A lone phenylalanine, set in a loop, stands out among the residues of this binding site, which also spans a helix and a short strand. The target is a copper ion binding protein from Cytophagales, possibly just one domain of it, and the binder is a nanobody. All structures and binding effects described here come from computation, not experiment.

Target sequence: MIDLKVSDWPGQSDIFQTVEFQTIELPVKGMTCSGCESHVTHAVGELAGVKEVKASYEKGNAIVKYDPDKVEKDKIVEAINKTGYKVVEKPNNQ

Starting nanobody: EVQLVESGGGVVQPGGSLRLSCVASRIAFSENNMAWYRQTPGNQRDWLATIDTDGDTHYADSVKGRFTVSRDNAKNTVYLQMNSLRPEDTALYYCRDNYDGYWGQGTLVTVSS

Computed backbone of the complex, before any changes:
Amino acid sequence: MIDLKVSDWPGQSDIFQTVEFQTIELPVKGMTCSGCESHVTHAVGELAGVKEVKASYEKGNAIVKYDPDKVEKDKIVEAINKTGYKVVEKPNNQ
Amino acid sequence: EVQLVESGGGVVQPGGSLRLSCVASRIAFSENNMAWYRQTPGNQRDWLATIDTDGDTHYADSVKGRFTVSRDNAKNTVYLQMNSLRPEDTALYYCRDNYDGYWGQGTLVTVSS
């Protein structure tokens, strides 16, 4: 019978490495009101691994801070598009 | 084991107020966005409010101006102040650790005359 000992297990990402968040700006068309911002913020923010979401209908964007080991950029884009608003994927210098 | 325990639900008349609490354990509470949802029988959970680690808040249109989310990081607790309650606010209310994806067990709110 093998017993697993966790007396000296590293913490999740804290011991091996600092979590490296990425921040992206996604241009978003179709947001015309403050309710639209909340809809986008909710859709993206409920993805596990998303640390922060700032959506602005006035600027027409969503700024997302996330853990790339837990969630991919494509999932974030998909979540916004499912709200009925549209990420406009022009190259953002990347 | 991670636990999110909601409390403060009950029966209230229309126009009344309730304050819900959600106490978190075994998570890095101060570093995680926290949210409130509600659910009626036979329906999906509806998002209500989110509070981020910096204290910024976001609300669904249906509750904006009536509900206020807040947090006390020293107590590992997130709150939902619900004012001007309506019969359609009757639901099971859940808190969620959005960053990690954990759910609480829910607390029932009934708004009935």

Numbering runs sequentially along each chain, without an antibody scheme. That phenylalanine is the target's F21; the helix carries S38, T41, H42, G45 and E46, and the strand runs from K51 to V53. The nanobody meets them with its three binding loops, CDR1 to CDR3, and framework residues Y37 and W47. Every substitution is in the nanobody, and each candidate is built from, and compared with, the best design so far.

## Candidate 1

What do Y99G and D100K, both in CDR3, do to binding?

Prediction: The pair diminishes it. Y99 lies against the target's F21, G49, V50, K51 and K70, hydrogen bonding to D67 and, backbone to backbone, to G49. D100 forms a salt bridge with K70. Glycine removes the ring and lysine reverses the charge; either could explain why the candidate finds no reliable pose.

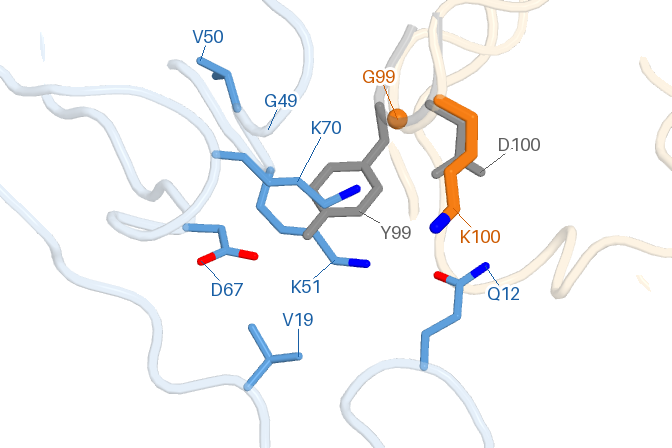
Y99G and D100K overlaid on the earlier pose near G49, K51 and K70, with old side chains gray, new ones orange and target residues blue. Each close-up shows one of several predicted models, with close polar atoms joined by dashes; the text goes by what most predictions agree on, which may be fewer bonds.

## Candidate 2

How do T53D and H58Q fare in CDR2?

Prediction: They rank lower, and the docking becomes uncertain. T53 has no steady partner, while H58 rests on the target's T41. Losing that ring may matter, as may adding an acid near the target's E52.

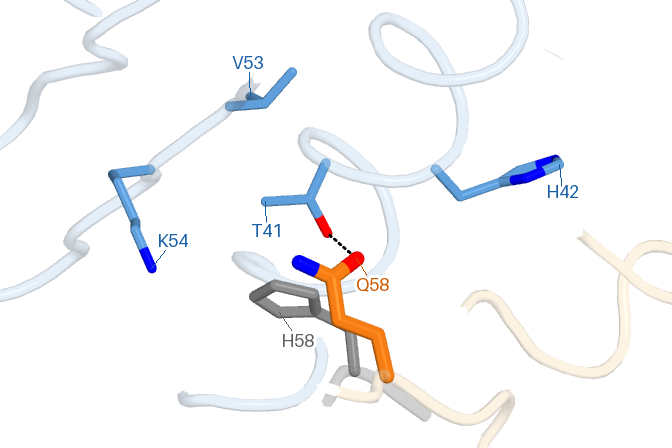
H58Q with target residues T41 and H42.

## Candidate 3

Does lengthening a CDR3 amide with N98Q help?

Prediction: It diminishes binding. N98 sits against the target's E46, whereas the glutamine version has no dependable placement. The chemistry is unchanged, so the extra length may be hard to fit.

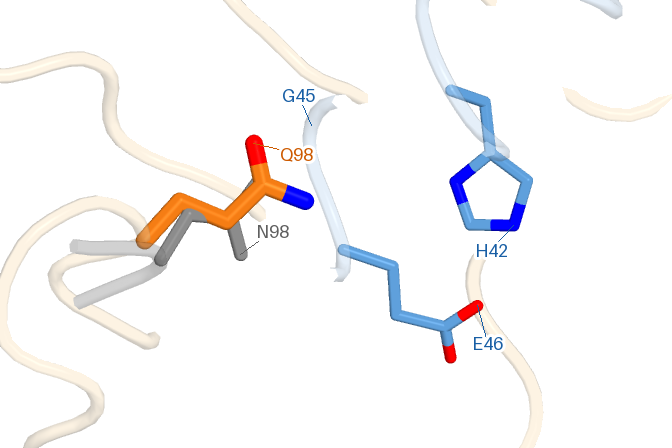
N98Q beside the target's H42, G45 and E46.

## Candidate 4

What about Y59L in CDR2 with Y99W in CDR3?

Prediction: This candidate ranks lower and has no clear binding mode. Y59 only grazes the target's S38, so suspicion falls on tryptophan, which may be too broad for the space by F21.

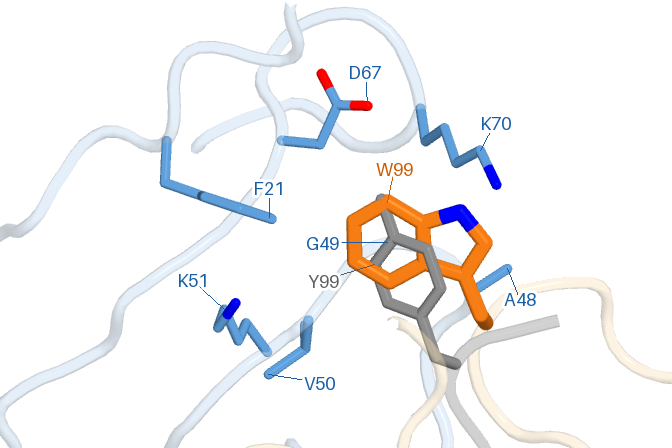
Y99W among the target's F21, G49, K51 and K70.

## Candidate 5

Is N32K in CDR1, paired with Y99L, an improvement?

Prediction: Binding diminishes, with no settled pose. N32 brushes the target's K51, which a lysine could repel. Leucine keeps position 99 hydrophobic but gives up the flat ring.

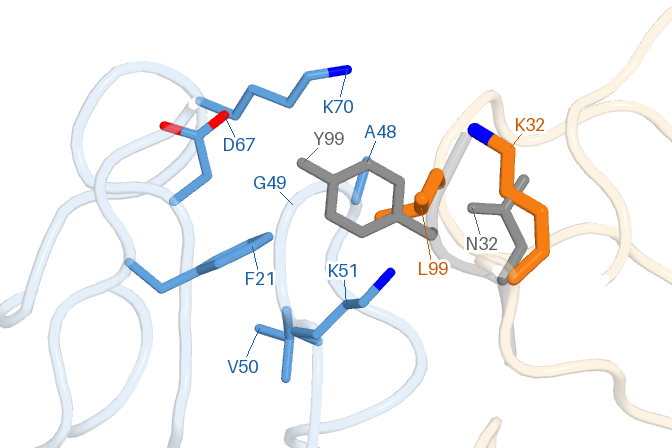
N32K and Y99L laid over the earlier pose, with the target's F21, V50 and K51.

## Candidate 6

How does CDR2 respond to D54H and H58I?

Prediction: Together they boost binding, and both are kept. D54 puts a negative charge near the target's E52; histidine replaces that likely repulsion with a hydrogen bond. I58 packs on the target's T41 and H42, where H58 reached only T41. Either could contribute, and the gain comes despite D100 losing its salt bridge to K70.

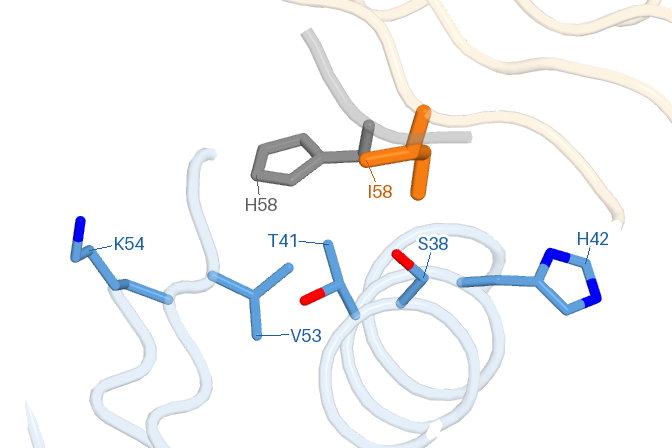
H58I with the target's S38, T41 and H42.

## Candidate 7

What happens with two new aromatics, E31W in CDR1 and N98Y in CDR3?

Prediction: The candidate ranks far lower and cannot be placed with confidence. E31 bonds to the target's K51 through backbone, and N98 lies against E46. Bulky rings may crowd either spot.

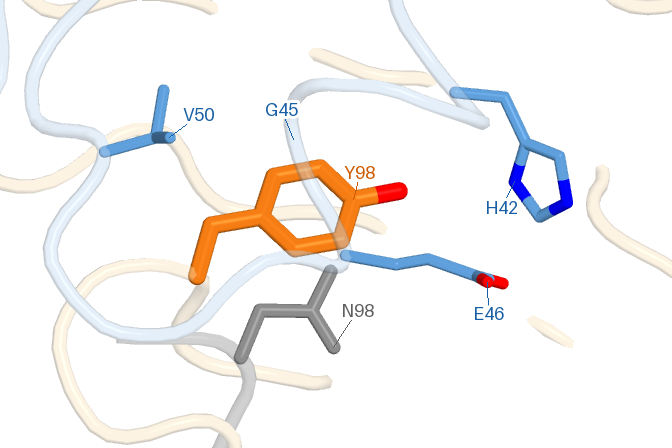
N98Y near the target's G45, E46 and V50.

## Candidate 8

Can Y99M work on its own?

Prediction: It diminishes binding. Tyrosine spreads across the target's F21, G49, V50, K51 and K70, while methionine yields no trustworthy pose. This isolated change suggests that a flexible hydrophobic chain cannot replace the ring.

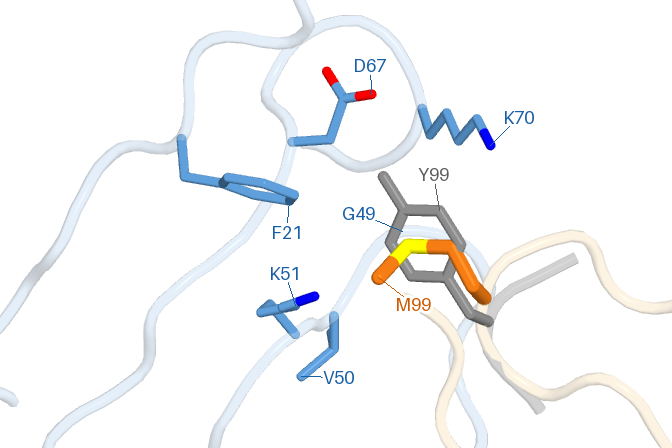
Y99M amid the target's F21, G49, V50 and K70.

## Candidate 9

Where do the CDR3 neighbours N98H and Y99V land?

Prediction: They rank far lower, and the complex is poorly defined. Histidine enlarges the residue against the target's E46, and valine is probably too short to span F21 to K51.

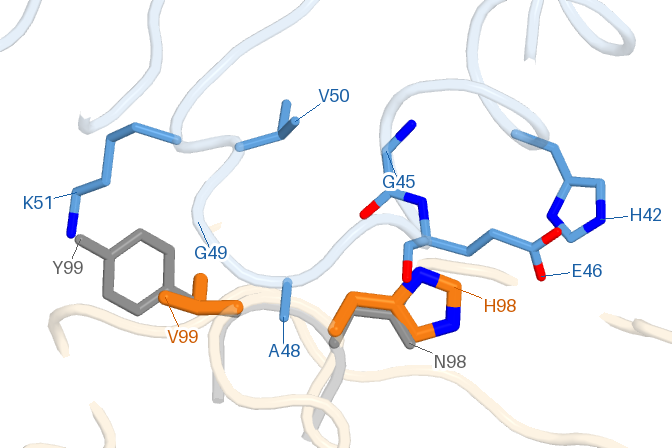
N98H and Y99V superimposed on the earlier pose, by the target's E46, G49 and K51.

## Candidate 10

What follows from Y99I and G101R in CDR3?

Prediction: Binding diminishes sharply, and no convincing pose emerges. Isoleucine removes the ring by the target's F21, while arginine adds bulk and charge where G101 skims A48.

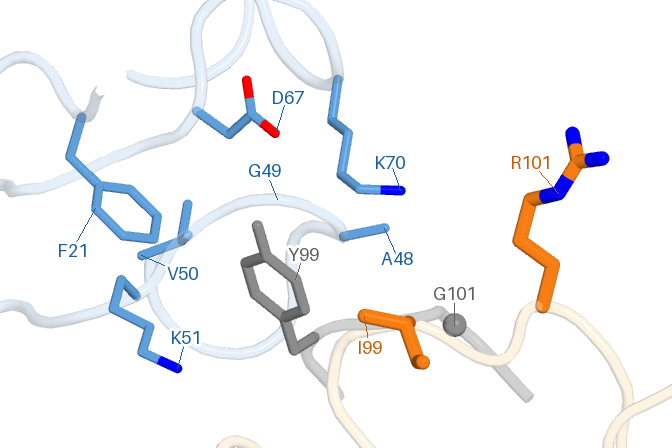
Y99I and G101R on the earlier pose, with the target's F21, A48 and G49.

## Candidate 11

How do T53L in CDR2 and Y99F in CDR3 compare?

Prediction: They rank higher and are carried forward. L53 packs on the target's E52, where threonine had no lasting contact. F99 preserves tyrosine's packing and its backbone bond to G49, so the hydroxyl looks dispensable. The new leucine contact may explain the gain, although Y37 stops packing on the target's H42.

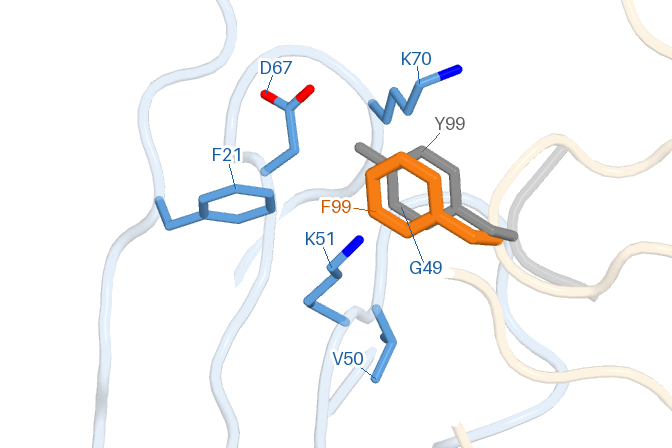
Y99F with the target's F21, G49, V50 and K51.

## Candidate 12

What if those same positions receive L53N and F99M?

Prediction: Binding drops steeply, leaving the pose in doubt. The candidate gives up both the leucine on the target's E52 and the ring on F21, echoing the earlier result with methionine.

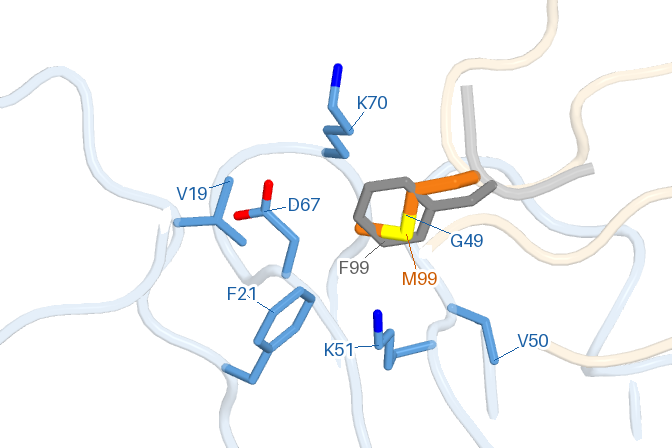
F99M near the target's V19, F21 and K70.

## Candidate 13

Do L53Y in CDR2 and R96N in CDR3 suit the site?

Prediction: They rank far lower, without a reliable docking. R96 hydrogen bonds to the backbone of the target's E46, which the shorter asparagine may not reach. Tyrosine may also fit against E52 less well than leucine.

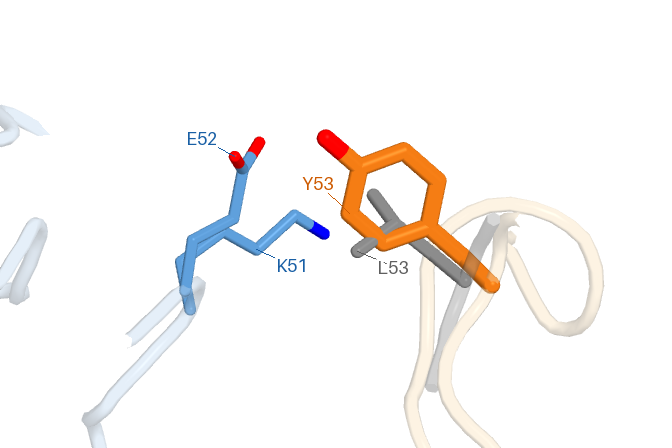
L53Y placed on the earlier pose, beside the target's K51 and E52.

## Candidate 14

How much does G101V alone matter in CDR3?

Prediction: It greatly diminishes binding, and the placement becomes unclear. Glycine's faint contact with the target's A48 hardly explains this. The loop may need glycine's backbone freedom or small size.

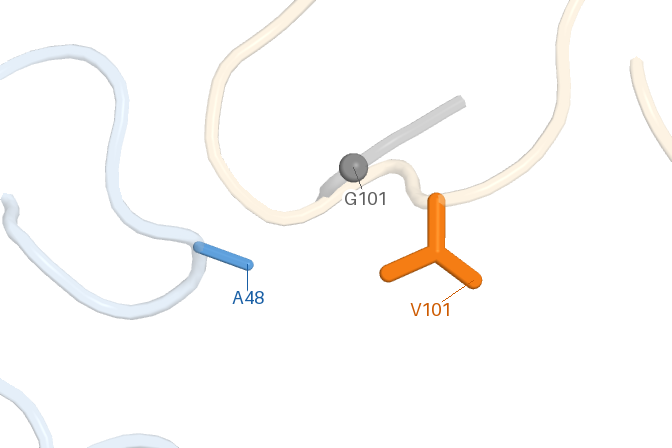
G101V on the earlier pose, next to the target's A48.

## Candidate 15

What comes of T50R in CDR2 with the reversion F99Y?

Prediction: Binding is boosted, and this becomes the best design so far. T50 grazes the target's H42; R50 lightly touches T41, G45 and V53 instead. Y99 keeps the ring's contacts except K70. Elsewhere, N33 gains a hydrogen bond to the target's V50 backbone and H54 packs on E52, so the benefit may be indirect.

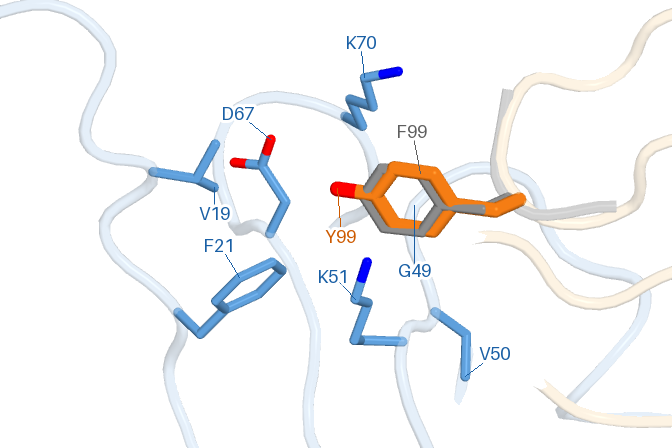
F99Y with the target's F21, G49, K51 and K70.

## Candidate 16

Are the conservative N33Q in CDR1 and I58V in CDR2 tolerated?

Prediction: They rank far lower. Q33 retains asparagine's bonds to the target's V50 and K51 backbone. But I58 by now covers the target's S38, T41 and H42, while valine reaches only S38, and H54 loses its packing on E52. A new hydrogen bond from N32 to K51 and a salt bridge from D56 to the target's K54 apparently fail to compensate.

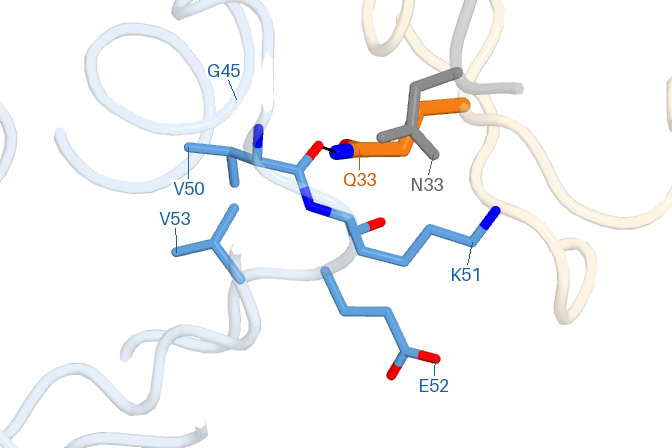
N33Q along the target's V50, K51 and E52.

## Candidate 17

And I58T in CDR2 with D100E in CDR3?

Prediction: Binding is strongly diminished. D100 has regained its salt bridge to the target's K70, and glutamate keeps it; N32 also gains a bond to K51. Threonine, like valine, touches S38 but loses T41 and H42, pointing again to reach at position 58.

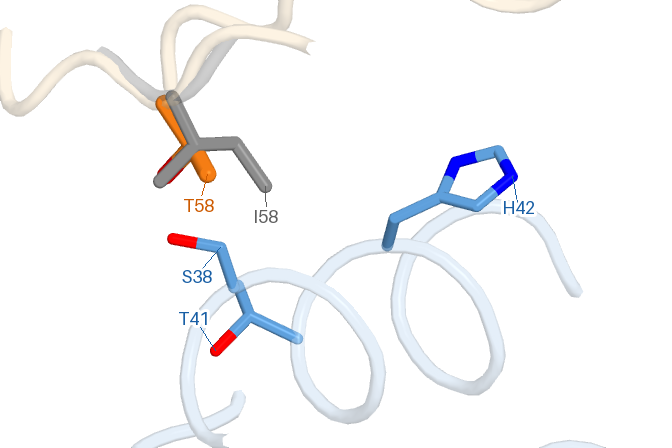
I58T with the target's S38, T41 and H42.

## Candidate 18

What is the effect of E31R in CDR1 and Y99D in CDR3?

Prediction: The pair ranks far lower, with no credible pose. E31 now also forms a salt bridge with the target's K51, which arginine would probably repel. Aspartate trades the ring on F21 for a small, charged group.

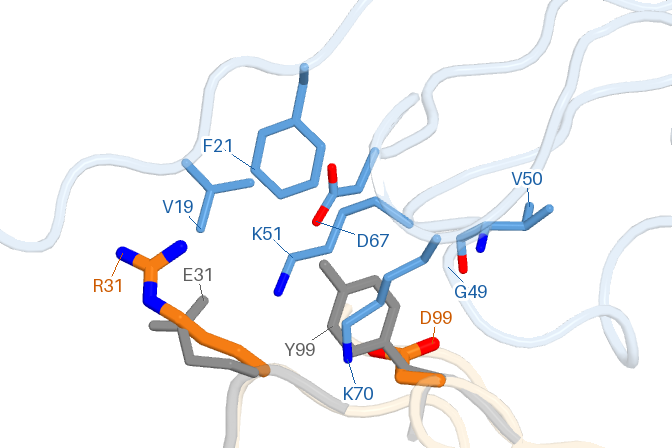
E31R and Y99D overlaid on the earlier pose, near the target's F21, K51 and K70.

## Candidate 19

Does M34F in CDR1 make a difference?

Prediction: It boosts binding and is kept. Neither side chain holds a steady target contact, yet R50 now packs on the target's G45 and hydrogen bonds to its backbone. Phenylalanine may adjust the nanobody's internal packing, though the contacts do not show how.

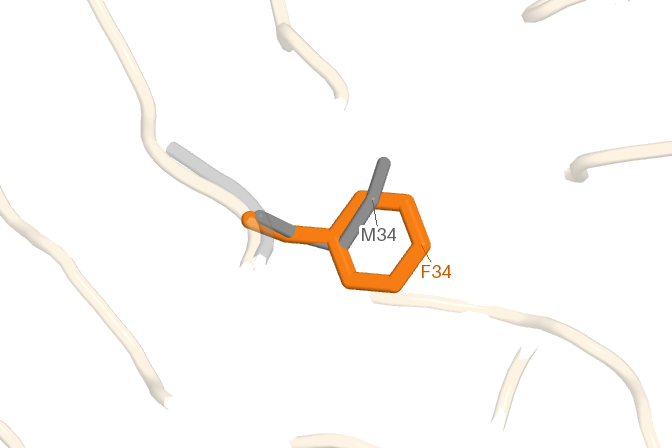
M34F, with no target residue close enough to draw.

## What the target asks of a binder

Candidate 19 is the best design overall. It carries M34F, T50R, T53L, D54H and H58I, ranks far above the start, and has a confidently predicted interface.

Final nanobody: EVQLVESGGGVVQPGGSLRLSCVASRIAFSENNFAWYRQTPGNQRDWLARIDLHGDTIYADSVKGRFTVSRDNAKNTVYLQMNSLRPEDTALYYCRDNYDGYWGQGTLVTVSS

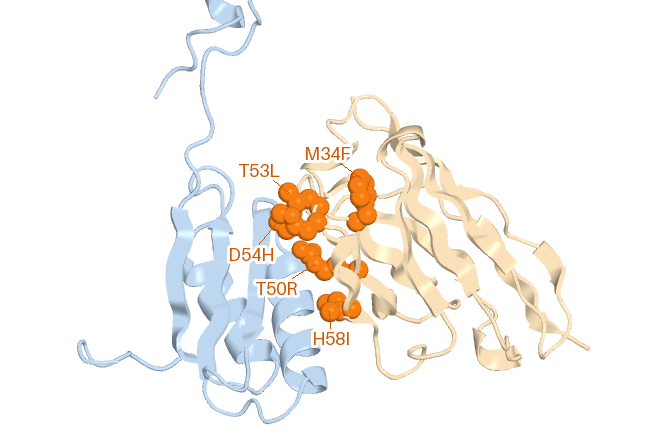
The final complex, with the target pale blue, the nanobody pale orange and side chains that differ from the start as orange spheres.

The predictions favor tyrosine or phenylalanine at nanobody position 99, lying across the target's F21 and G49 to K51. Against the helix, they favor isoleucine at 58, long enough to reach T41 and H42, alongside framework W47 on H42 and Y37 on E46. Beside the target's E52, they favor leucine at 53 and a hydrogen-bonding histidine at 54.

Polar contacts complete the modelled interface. The nanobody's N33, R50 and R96 bond to target backbone, and its acidic E31 and D100 pair with the target's K51 and K70. Phenylalanine at 34 appears to help from behind the contact surface.

The predictions disfavor other tested residues at 99, shorter side chains at 58, anything larger than asparagine at 98, replacing G101, and positive charges facing the target's lysines. Many of these lessons rest on paired substitutions; only N98Q, Y99M, G101V and M34F are tested alone.